The surface this binder covers is a largely hydrophobic patch formed by two helices and a neighbouring loop, with a cluster of aspartates along one edge. It belongs to a response regulator transcription factor from Jatrophihabitans sp. The binder is a 75-residue miniprotein that lays its second and third helices across the patch.

Target sequence: MTYTERPARLLVVEDDDDIRALFSATLHGAGYRPQVASSGQQALDQAGELVPDLVISDVSMPGLSGLDVCRALKAEPRTAATVVLLISALCTEQDREAGLQAGADDYLTKPIRPAVLVERVRSLLGALA

Starting binder: MPDYRKESLEIIKELIKLIKKEIEKEEDEEEKEFLKELLKLAKKIYEKVQKTDDEEKLEIIFFELEYLRNRFASQ

A model of the two together, with the target as the first chain:
Amino acid sequence: MTYTERPARLLVVEDDDDIRALFSATLHGAGYRPQVASSGQQALDQAGELVPDLVISDVSMPGLSGLDVCRALKAEPRTAATVVLLISALCTEQDREAGLQAGADDYLTKPIRPAVLVERVRSLLGALA
Amino acid sequence: MPDYRKESLEIIKELIKLIKKEIEKEEDEEEKEFLKELLKLAKKIYEKVQKTDDEEKLEIIFFELEYLRNRFASQ
């Protein structure tokens, strides 16, 4: 680790335990060490401590949706600069616009190939530099 | 339409072998523990894939497994 850099702080939000672990493994292989959350509420609790550079969240989750998480992160000064990537099966232009209106920085529709996810994460984090 | 269940089961068998080889080679204890947890995950997913009827989840799992296998196979 160099003294001038810190590792990117990623948070992955996905309610399916095994899919969440697979997403985490994919990002680990790309050089990241993400934290994971199993719900929107857990994501908000963790983000308060972690202050992520990037949150990757499914939209459709029980309880708080990815849209709810995005709105909450952007409304709180501590996490307002956190970059949010939403992932959704909802593919209409209206669905994409709803994500962007919630403050999301990017929106990907399922199915997402892991290489595409990794490239988008690199791009979003590169824009922070 | 691909048979994601059948393809995933075959990939997992190969992936387990590849991960075991990587565990033997890995010198960093933290990375070795990650690999051991990934091995446990692969075995757990083998059981899940046999039982789940959710085609969307099967497709996601297949894409992730294919990606992981290709990364380990290229080393």

Binder helix 2 follows the target from the acidic D16 and D18 to H28 and R33. Helix 3 covers the target's I19, L22, F23 and T26, along with the stretch from K110 to A115. Every structure and outcome here is a computational prediction, with no experiment to confirm it. Each step mutates the best design so far, called the reference, and is compared with it.

## Step 1: E59→D + I61→R

On helix 3, E59 rests against the target's P111 and I61 against its L22. The predicted outcome for engagement of the target is a large loss.

The shorter D59 makes no lasting contact, while R61 still meets L22 and forms salt bridges to the target's D16 and D18. Those bridges may not repay the cost of putting a charge beside a hydrophobic patch, although either mutation could be responsible.

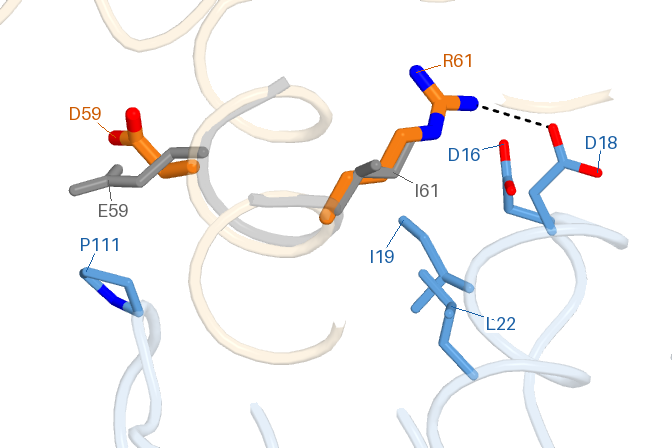
I61→R and E59→D, with old side chains in gray, new ones in orange, and target residues D16, D18, I19, L22 and P111 in blue. Only one of the repeated predictions is pictured each time, with dashes for its possible hydrogen bonds; a bond that most other predictions lack is treated as absent in the text.

## Step 2: E31→R + K48→E + Y67→R

On helix 2, E31 hydrogen-bonds to the target's H28 and pairs with its R33, while K48 pairs with its D16 and D18. On helix 3, Y67 lies over the target's T26, P114 and A115. These mutations are expected to weaken binding greatly.

The variant cannot be placed reliably on the target, so its contacts are unknown. Plausibly, both charge reversals turn attraction into repulsion, and arginine is a poor substitute for the tyrosine ring.

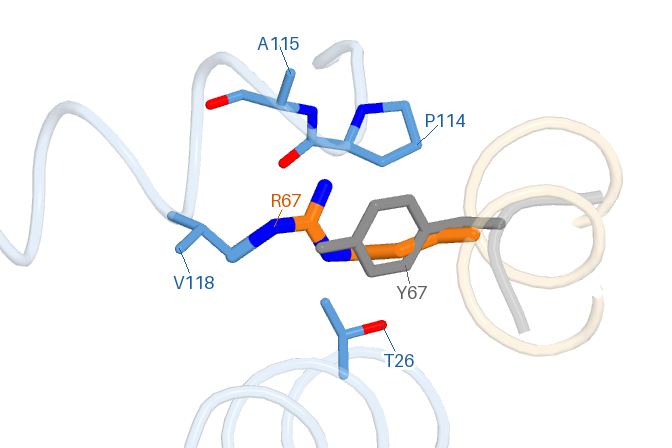
Y67→R with target residues T26, P114, A115 and V118.

## Step 3: L38→K + I45→D

Both positions are on helix 2, where L38 grazes the target's A25 and I45 sits against its D18 and L22. The computed effect on binding is strongly negative.

Again, no dependable binding arrangement emerges. An aspartate at 45 would face both a like charge and a leucine, a likely mismatch, but the lysine may contribute too.

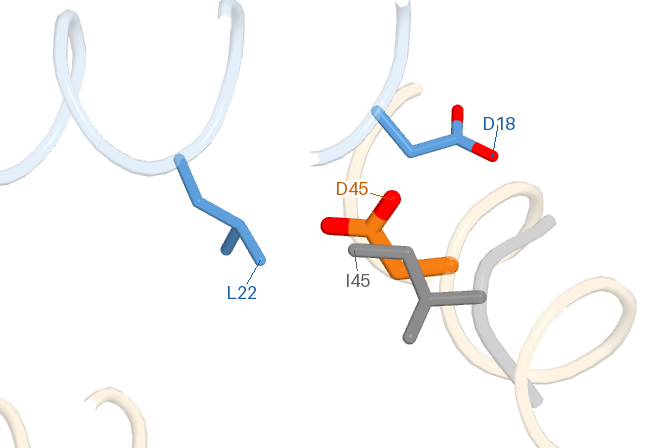
I45→D, with the variant overlaid on the earlier design's pose, beside target residues D18 and L22.

## Step 4: F34→N + E56→D

F34 on helix 2 covers the target's A25 and H28, and E56 on helix 3 forms a salt bridge to its K110. The modelled outcome is a loss of binding.

N34 only brushes H28, D56 has no steady partner, and the binder's E31 loses its hydrogen bond to H28. Both replacements may simply be too short.

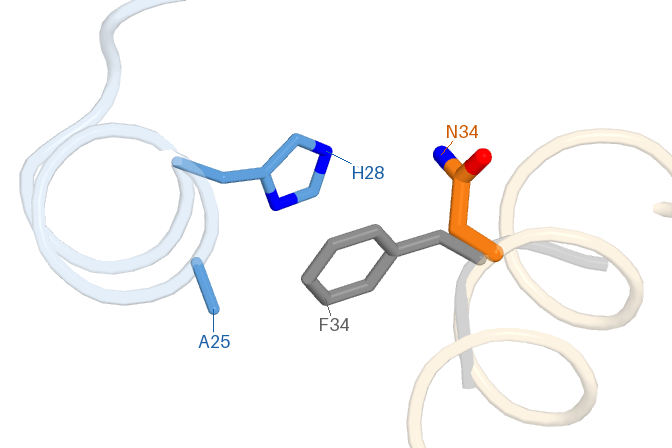
F34→N with target residues A25 and H28.

## Step 5: F34→Y + E64→F

The starting design is still the reference, with F34 over the target's A25 and H28. E64, midway along helix 3, lies against the target's L22, F23 and P114 and hydrogen-bonds to its T26. The pair is expected to improve binding, and this variant becomes the reference.

Y34 keeps the H28 contact. F64 gives up the hydrogen bond but keeps the glutamate's neighbours and also reaches the target's I112, R113 and L117. A ring probably suits this mostly nonpolar pocket better than a carboxylate, though this step cannot separate the two mutations.

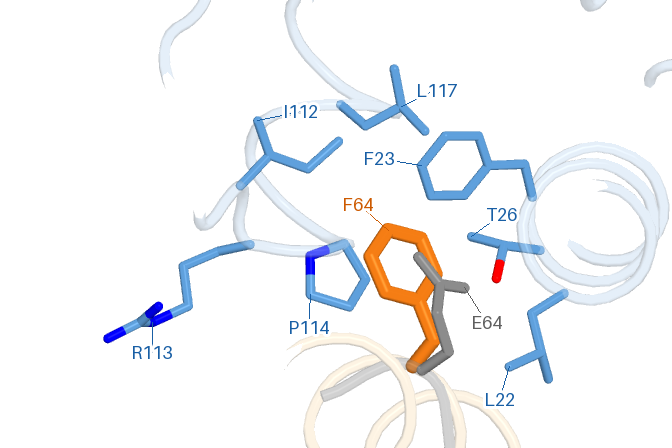
E64→F with target residues L22, F23, T26, I112, R113, P114 and L117.

## Step 6: Y34→F + I45→L

Y34 touches the target's H28, and I45 its D18 and L22. The predicted effect on binding is about neutral, so the reference stays.

F34 regains the target's A25, and L45 keeps the same partners as isoleucine. Both sites seem to accept close relatives. That the tyrosine can be reverted here hints that F64 supplied the gain in step 5.

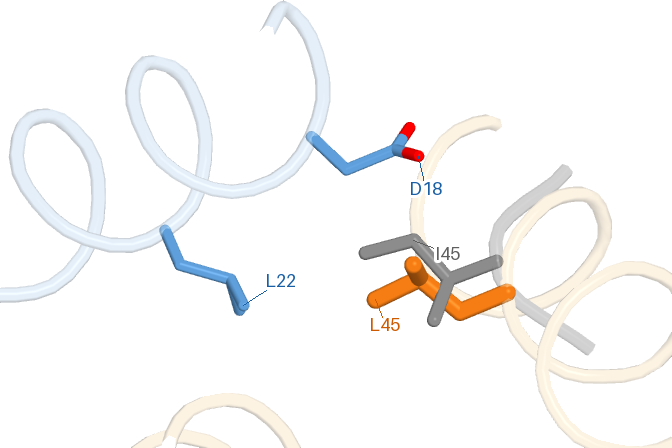
I45→L with target residues D18 and L22.

## Step 7: E56→I + E59→V

In the reference, E56 only skims the target's A89 and K110, while E59 leans on its P111. The computed outcome for engagement is essentially no change, and neither mutation is kept.

I56 finds no regular partner, and V59 holds on to P111. These positions appear peripheral, with little need for their negative charges.

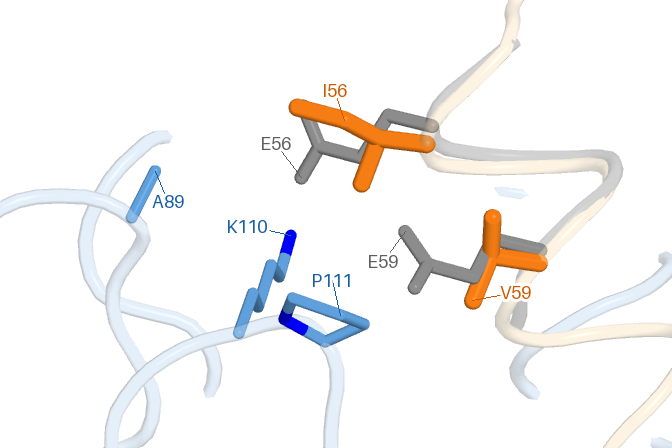
E56→I and E59→V with target residues A89, K110 and P111.

## Step 8: Y34→H + I61→W + Y67→L

Y34 meets the target's H28, I61 its L22, and Y67 its T26, P114 and A115. The combination is expected to weaken binding.

H34 and W61 keep their partners, but L67 reaches only P114. The binder's K57 also loses contacts with the target's D16 and D18, including a salt bridge to D18. Reduced coverage at 67 could be to blame, as could a bulky tryptophan disturbing its neighbours.

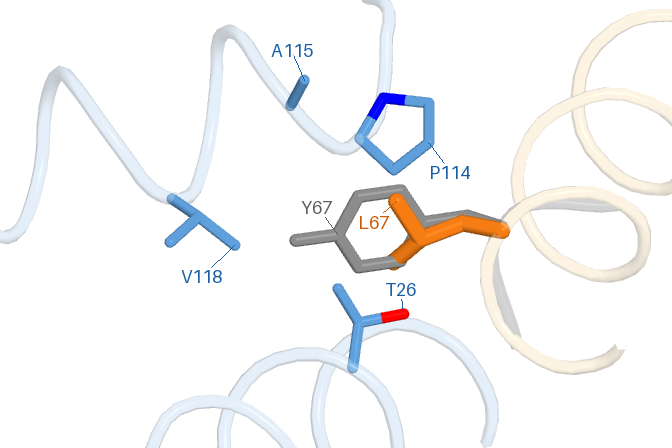
Y67→L with target residues T26, P114, A115 and V118.

## Step 9: K44→D + F63→D + F64→Q

K44 on helix 2 has no stable target contact in the reference. On helix 3, F63 lies against the target's R113 and P114, and F64 fills the pocket beside them. The modelled effect on binding is negative.

D44 remains unengaged and D63 touches only P114. Q64 hydrogen-bonds to the target's T26 but loses I112, R113 and L117, suggesting that a polar bond does not make up for lost nonpolar contact.

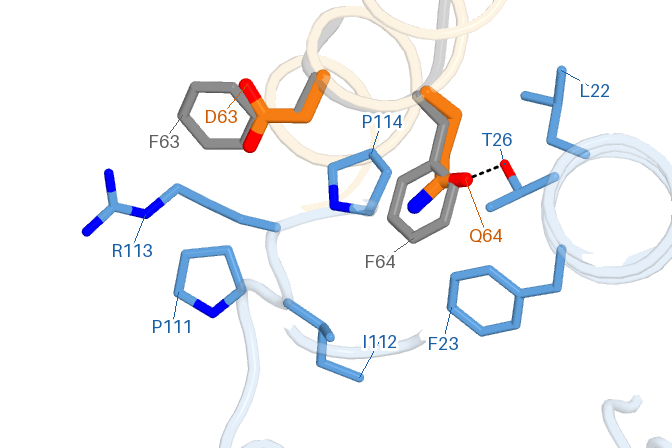
F64→Q and F63→D with target residues L22, F23, T26 and P111 through P114.

## Step 10: F64→L + L68→F

F64 reaches into the pocket as far as the target's L117, while L68, a helical turn along, touches its A25. The predicted outcome is a loss of engagement.

L64 retains only the target's L22, F23 and P114, while F68 touches both A25 and T26. Hydrophobicity alone seems insufficient at 64, and extra bulk nearby apparently does not compensate.

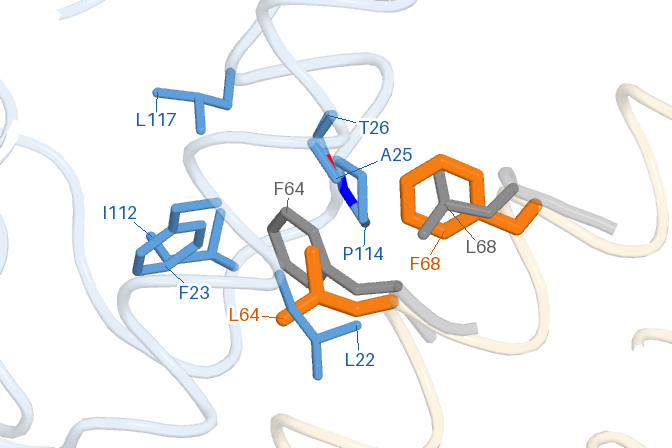
F64→L and L68→F with target residues L22, F23, A25, T26, I112, P114 and L117.

## Step 11: F64→W + L65→I

Next to the pocket-filling F64, L65 makes glancing contact with the target's L22. These mutations are expected to weaken binding.

W64 keeps most pocket contacts and hydrogen-bonds to the backbone of the target's I112, while I65 settles against L22. However, the binder's I45, K57 and E59 each give up contact elsewhere. The larger ring may shift the binder, or the β-branched isoleucine may sit poorly in the helix.

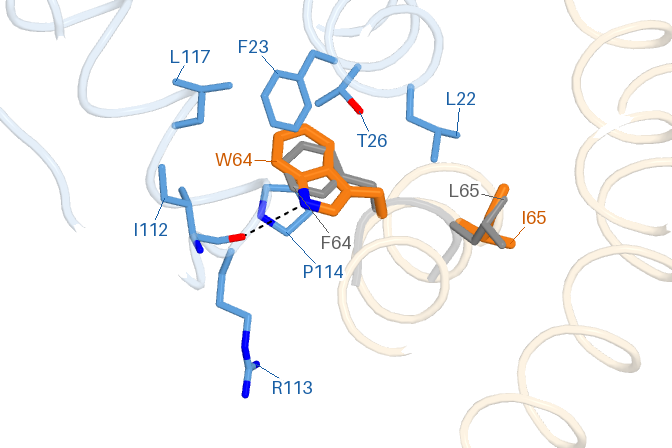
F64→W and L65→I with target residues L22, F23, T26, I112, R113, P114 and L117.

## Step 12: I60→D + F64→Q

I60 nestles against the target's I19 and K110, one turn before F64 in its pocket. The computed effect on binding is strongly negative.

D60 leaves I19 and only skirts the target's K110 to I112. Q64 touches the target's L22 and F23 and hydrogen-bonds to T26, while the binder's K57 loses its bridge to D18. The loss exceeds that of step 9, which also has Q64, suggesting that a charge at 60 is poorly tolerated.

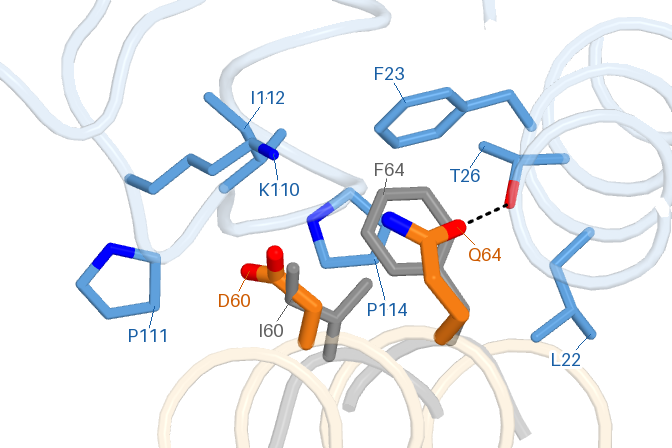
F64→Q and I60→D with target residues L22, F23, T26, K110, P111, I112 and P114.

## Step 13: Y34→S + L41→Y + Y67→L

On helix 2, Y34 contacts the target's H28 and L41 its A21, while Y67 on helix 3 spans its T26, P114 and A115. The modelled outcome for binding is a large loss.

Y41 adds contact with the target's D18 and L22, including a hydrogen bond to the D18 backbone. But S34 scarcely reaches H28, L67 keeps only P114, and the binder's R71 loses its hydrogen bond to the target's G29. Removing both rings may cost more than the new one offers.

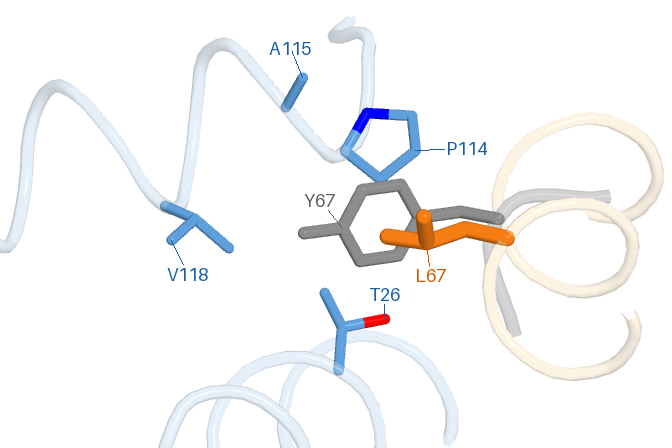
Y67→L beside target residues T26, P114, A115 and V118.

## Step 14: F64→Y + L68→I

F64 occupies the pocket, and L68 rests on the target's A25. The pair is expected to leave binding about as it is, so the reference is unchanged.

Y64 keeps the pocket contacts except L117 and hydrogen-bonds to the backbone of the target's I112. I68 makes only faint contacts. A six-membered aromatic ring seems to be what suits 64, with no evident benefit from the added bond.

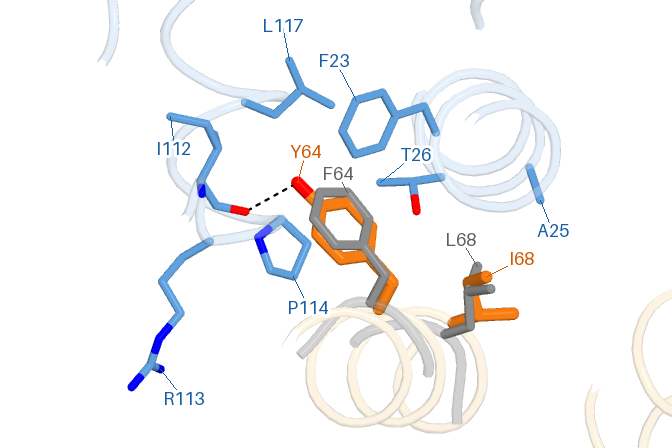
F64→Y and L68→I with target residues F23, A25, T26, I112, R113, P114 and L117.

## Step 15: L41→K + K48→R + F63→I

L41 touches the target's A21, K48 pairs with its D18, and F63 covers its R113 and P114. The predicted effect on binding is positive, and this variant becomes the reference.

K41 keeps the A21 contact, R48 lies against D18 as well as pairing with it, and I63 touches only P114. The binder's L65 also closes in on the target's L22. More positive charge near the acidic edge may help, as may a smaller residue at 63, but no mutation can be credited alone.

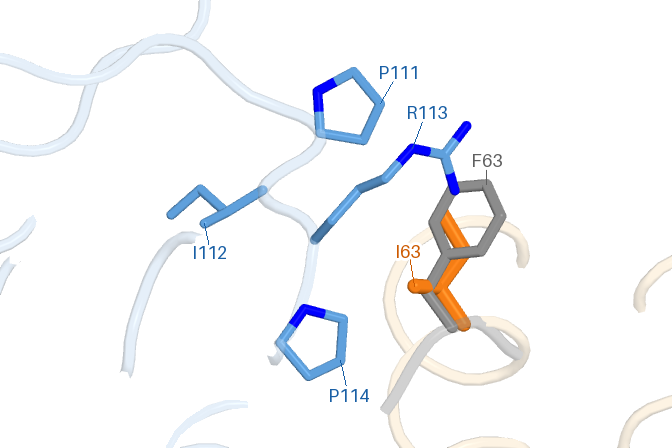
F63→I with target residues P111, I112, R113 and P114.

## Step 16: Y34→N + R71→S

Y34 leans on the target's H28. R71, near the end of helix 3, lies against the target's G29 and hydrogen-bonds to its backbone. The computed outcome is a loss of binding.

Neither replacement holds a contact, and the binder's E31 loses its salt bridge to the target's R33. Short side chains probably leave this end of the interface unsupported.

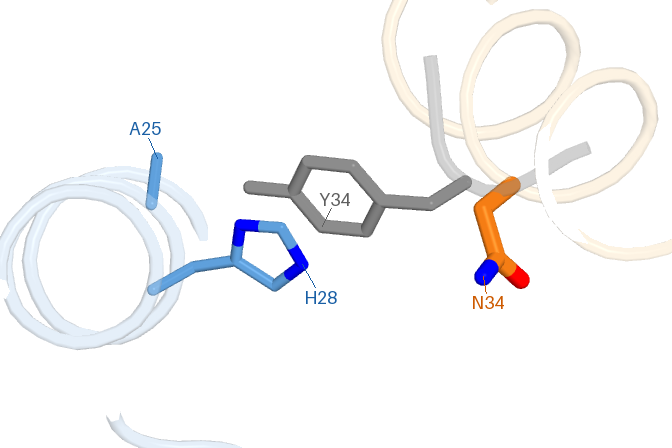
Y34→N with target residues A25 and H28.

## What this target wants from a binder

The best design comes from step 15. It carries F34→Y + L41→K + K48→R + F63→I + E64→F, has a confidently modelled interface, and is predicted to bind far better than the start.

Final binder: MPDYRKESLEIIKELIKLIKKEIEKEEDEEEKEYLKELLKKAKKIYERVQKTDDEEKLEIIFIFLEYLRNRFASQ

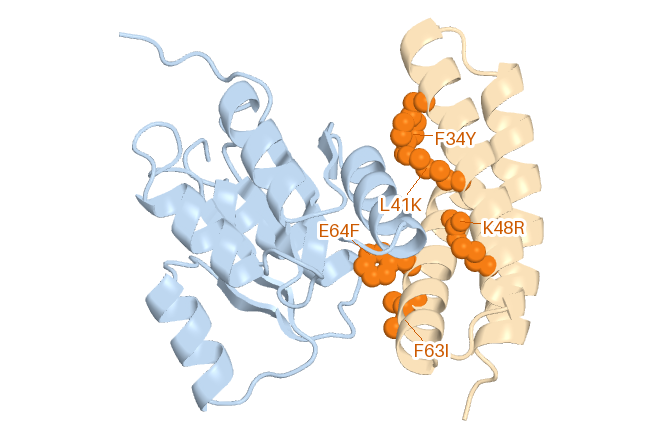
The final complex, with the target in pale blue, the binder in pale orange, and side chains that differ from the start as orange spheres.

The predictions favor phenylalanine or tyrosine at binder position 64, in the pocket lined by the target's L22, F23, T26, I112 and P114. Around it, they favor aliphatic residues at 45, 60 and 61, facing the target's I19 and L22. Farther out, the better designs keep phenylalanine or tyrosine at 34 against the target's H28, tyrosine at 67 over its P114 and A115, and arginine at 71 reaching its G29.

At the edges, they favor complementary charges: the binder's R48 and K57 at the aspartate cluster, and its E31 by the target's R33. Binder residues K41 and I63 are supported only in combination with R48, while positions 56 and 59 accept nonpolar replacements.

Because every step combines mutations, these preferences are inferences. With that caveat, the predictions argue against putting charges at 45, 60 or 61, reversing the edge charges, shrinking the rings at 34, 64 and 67, or trading a good nonpolar fit for an extra hydrogen bond or salt bridge.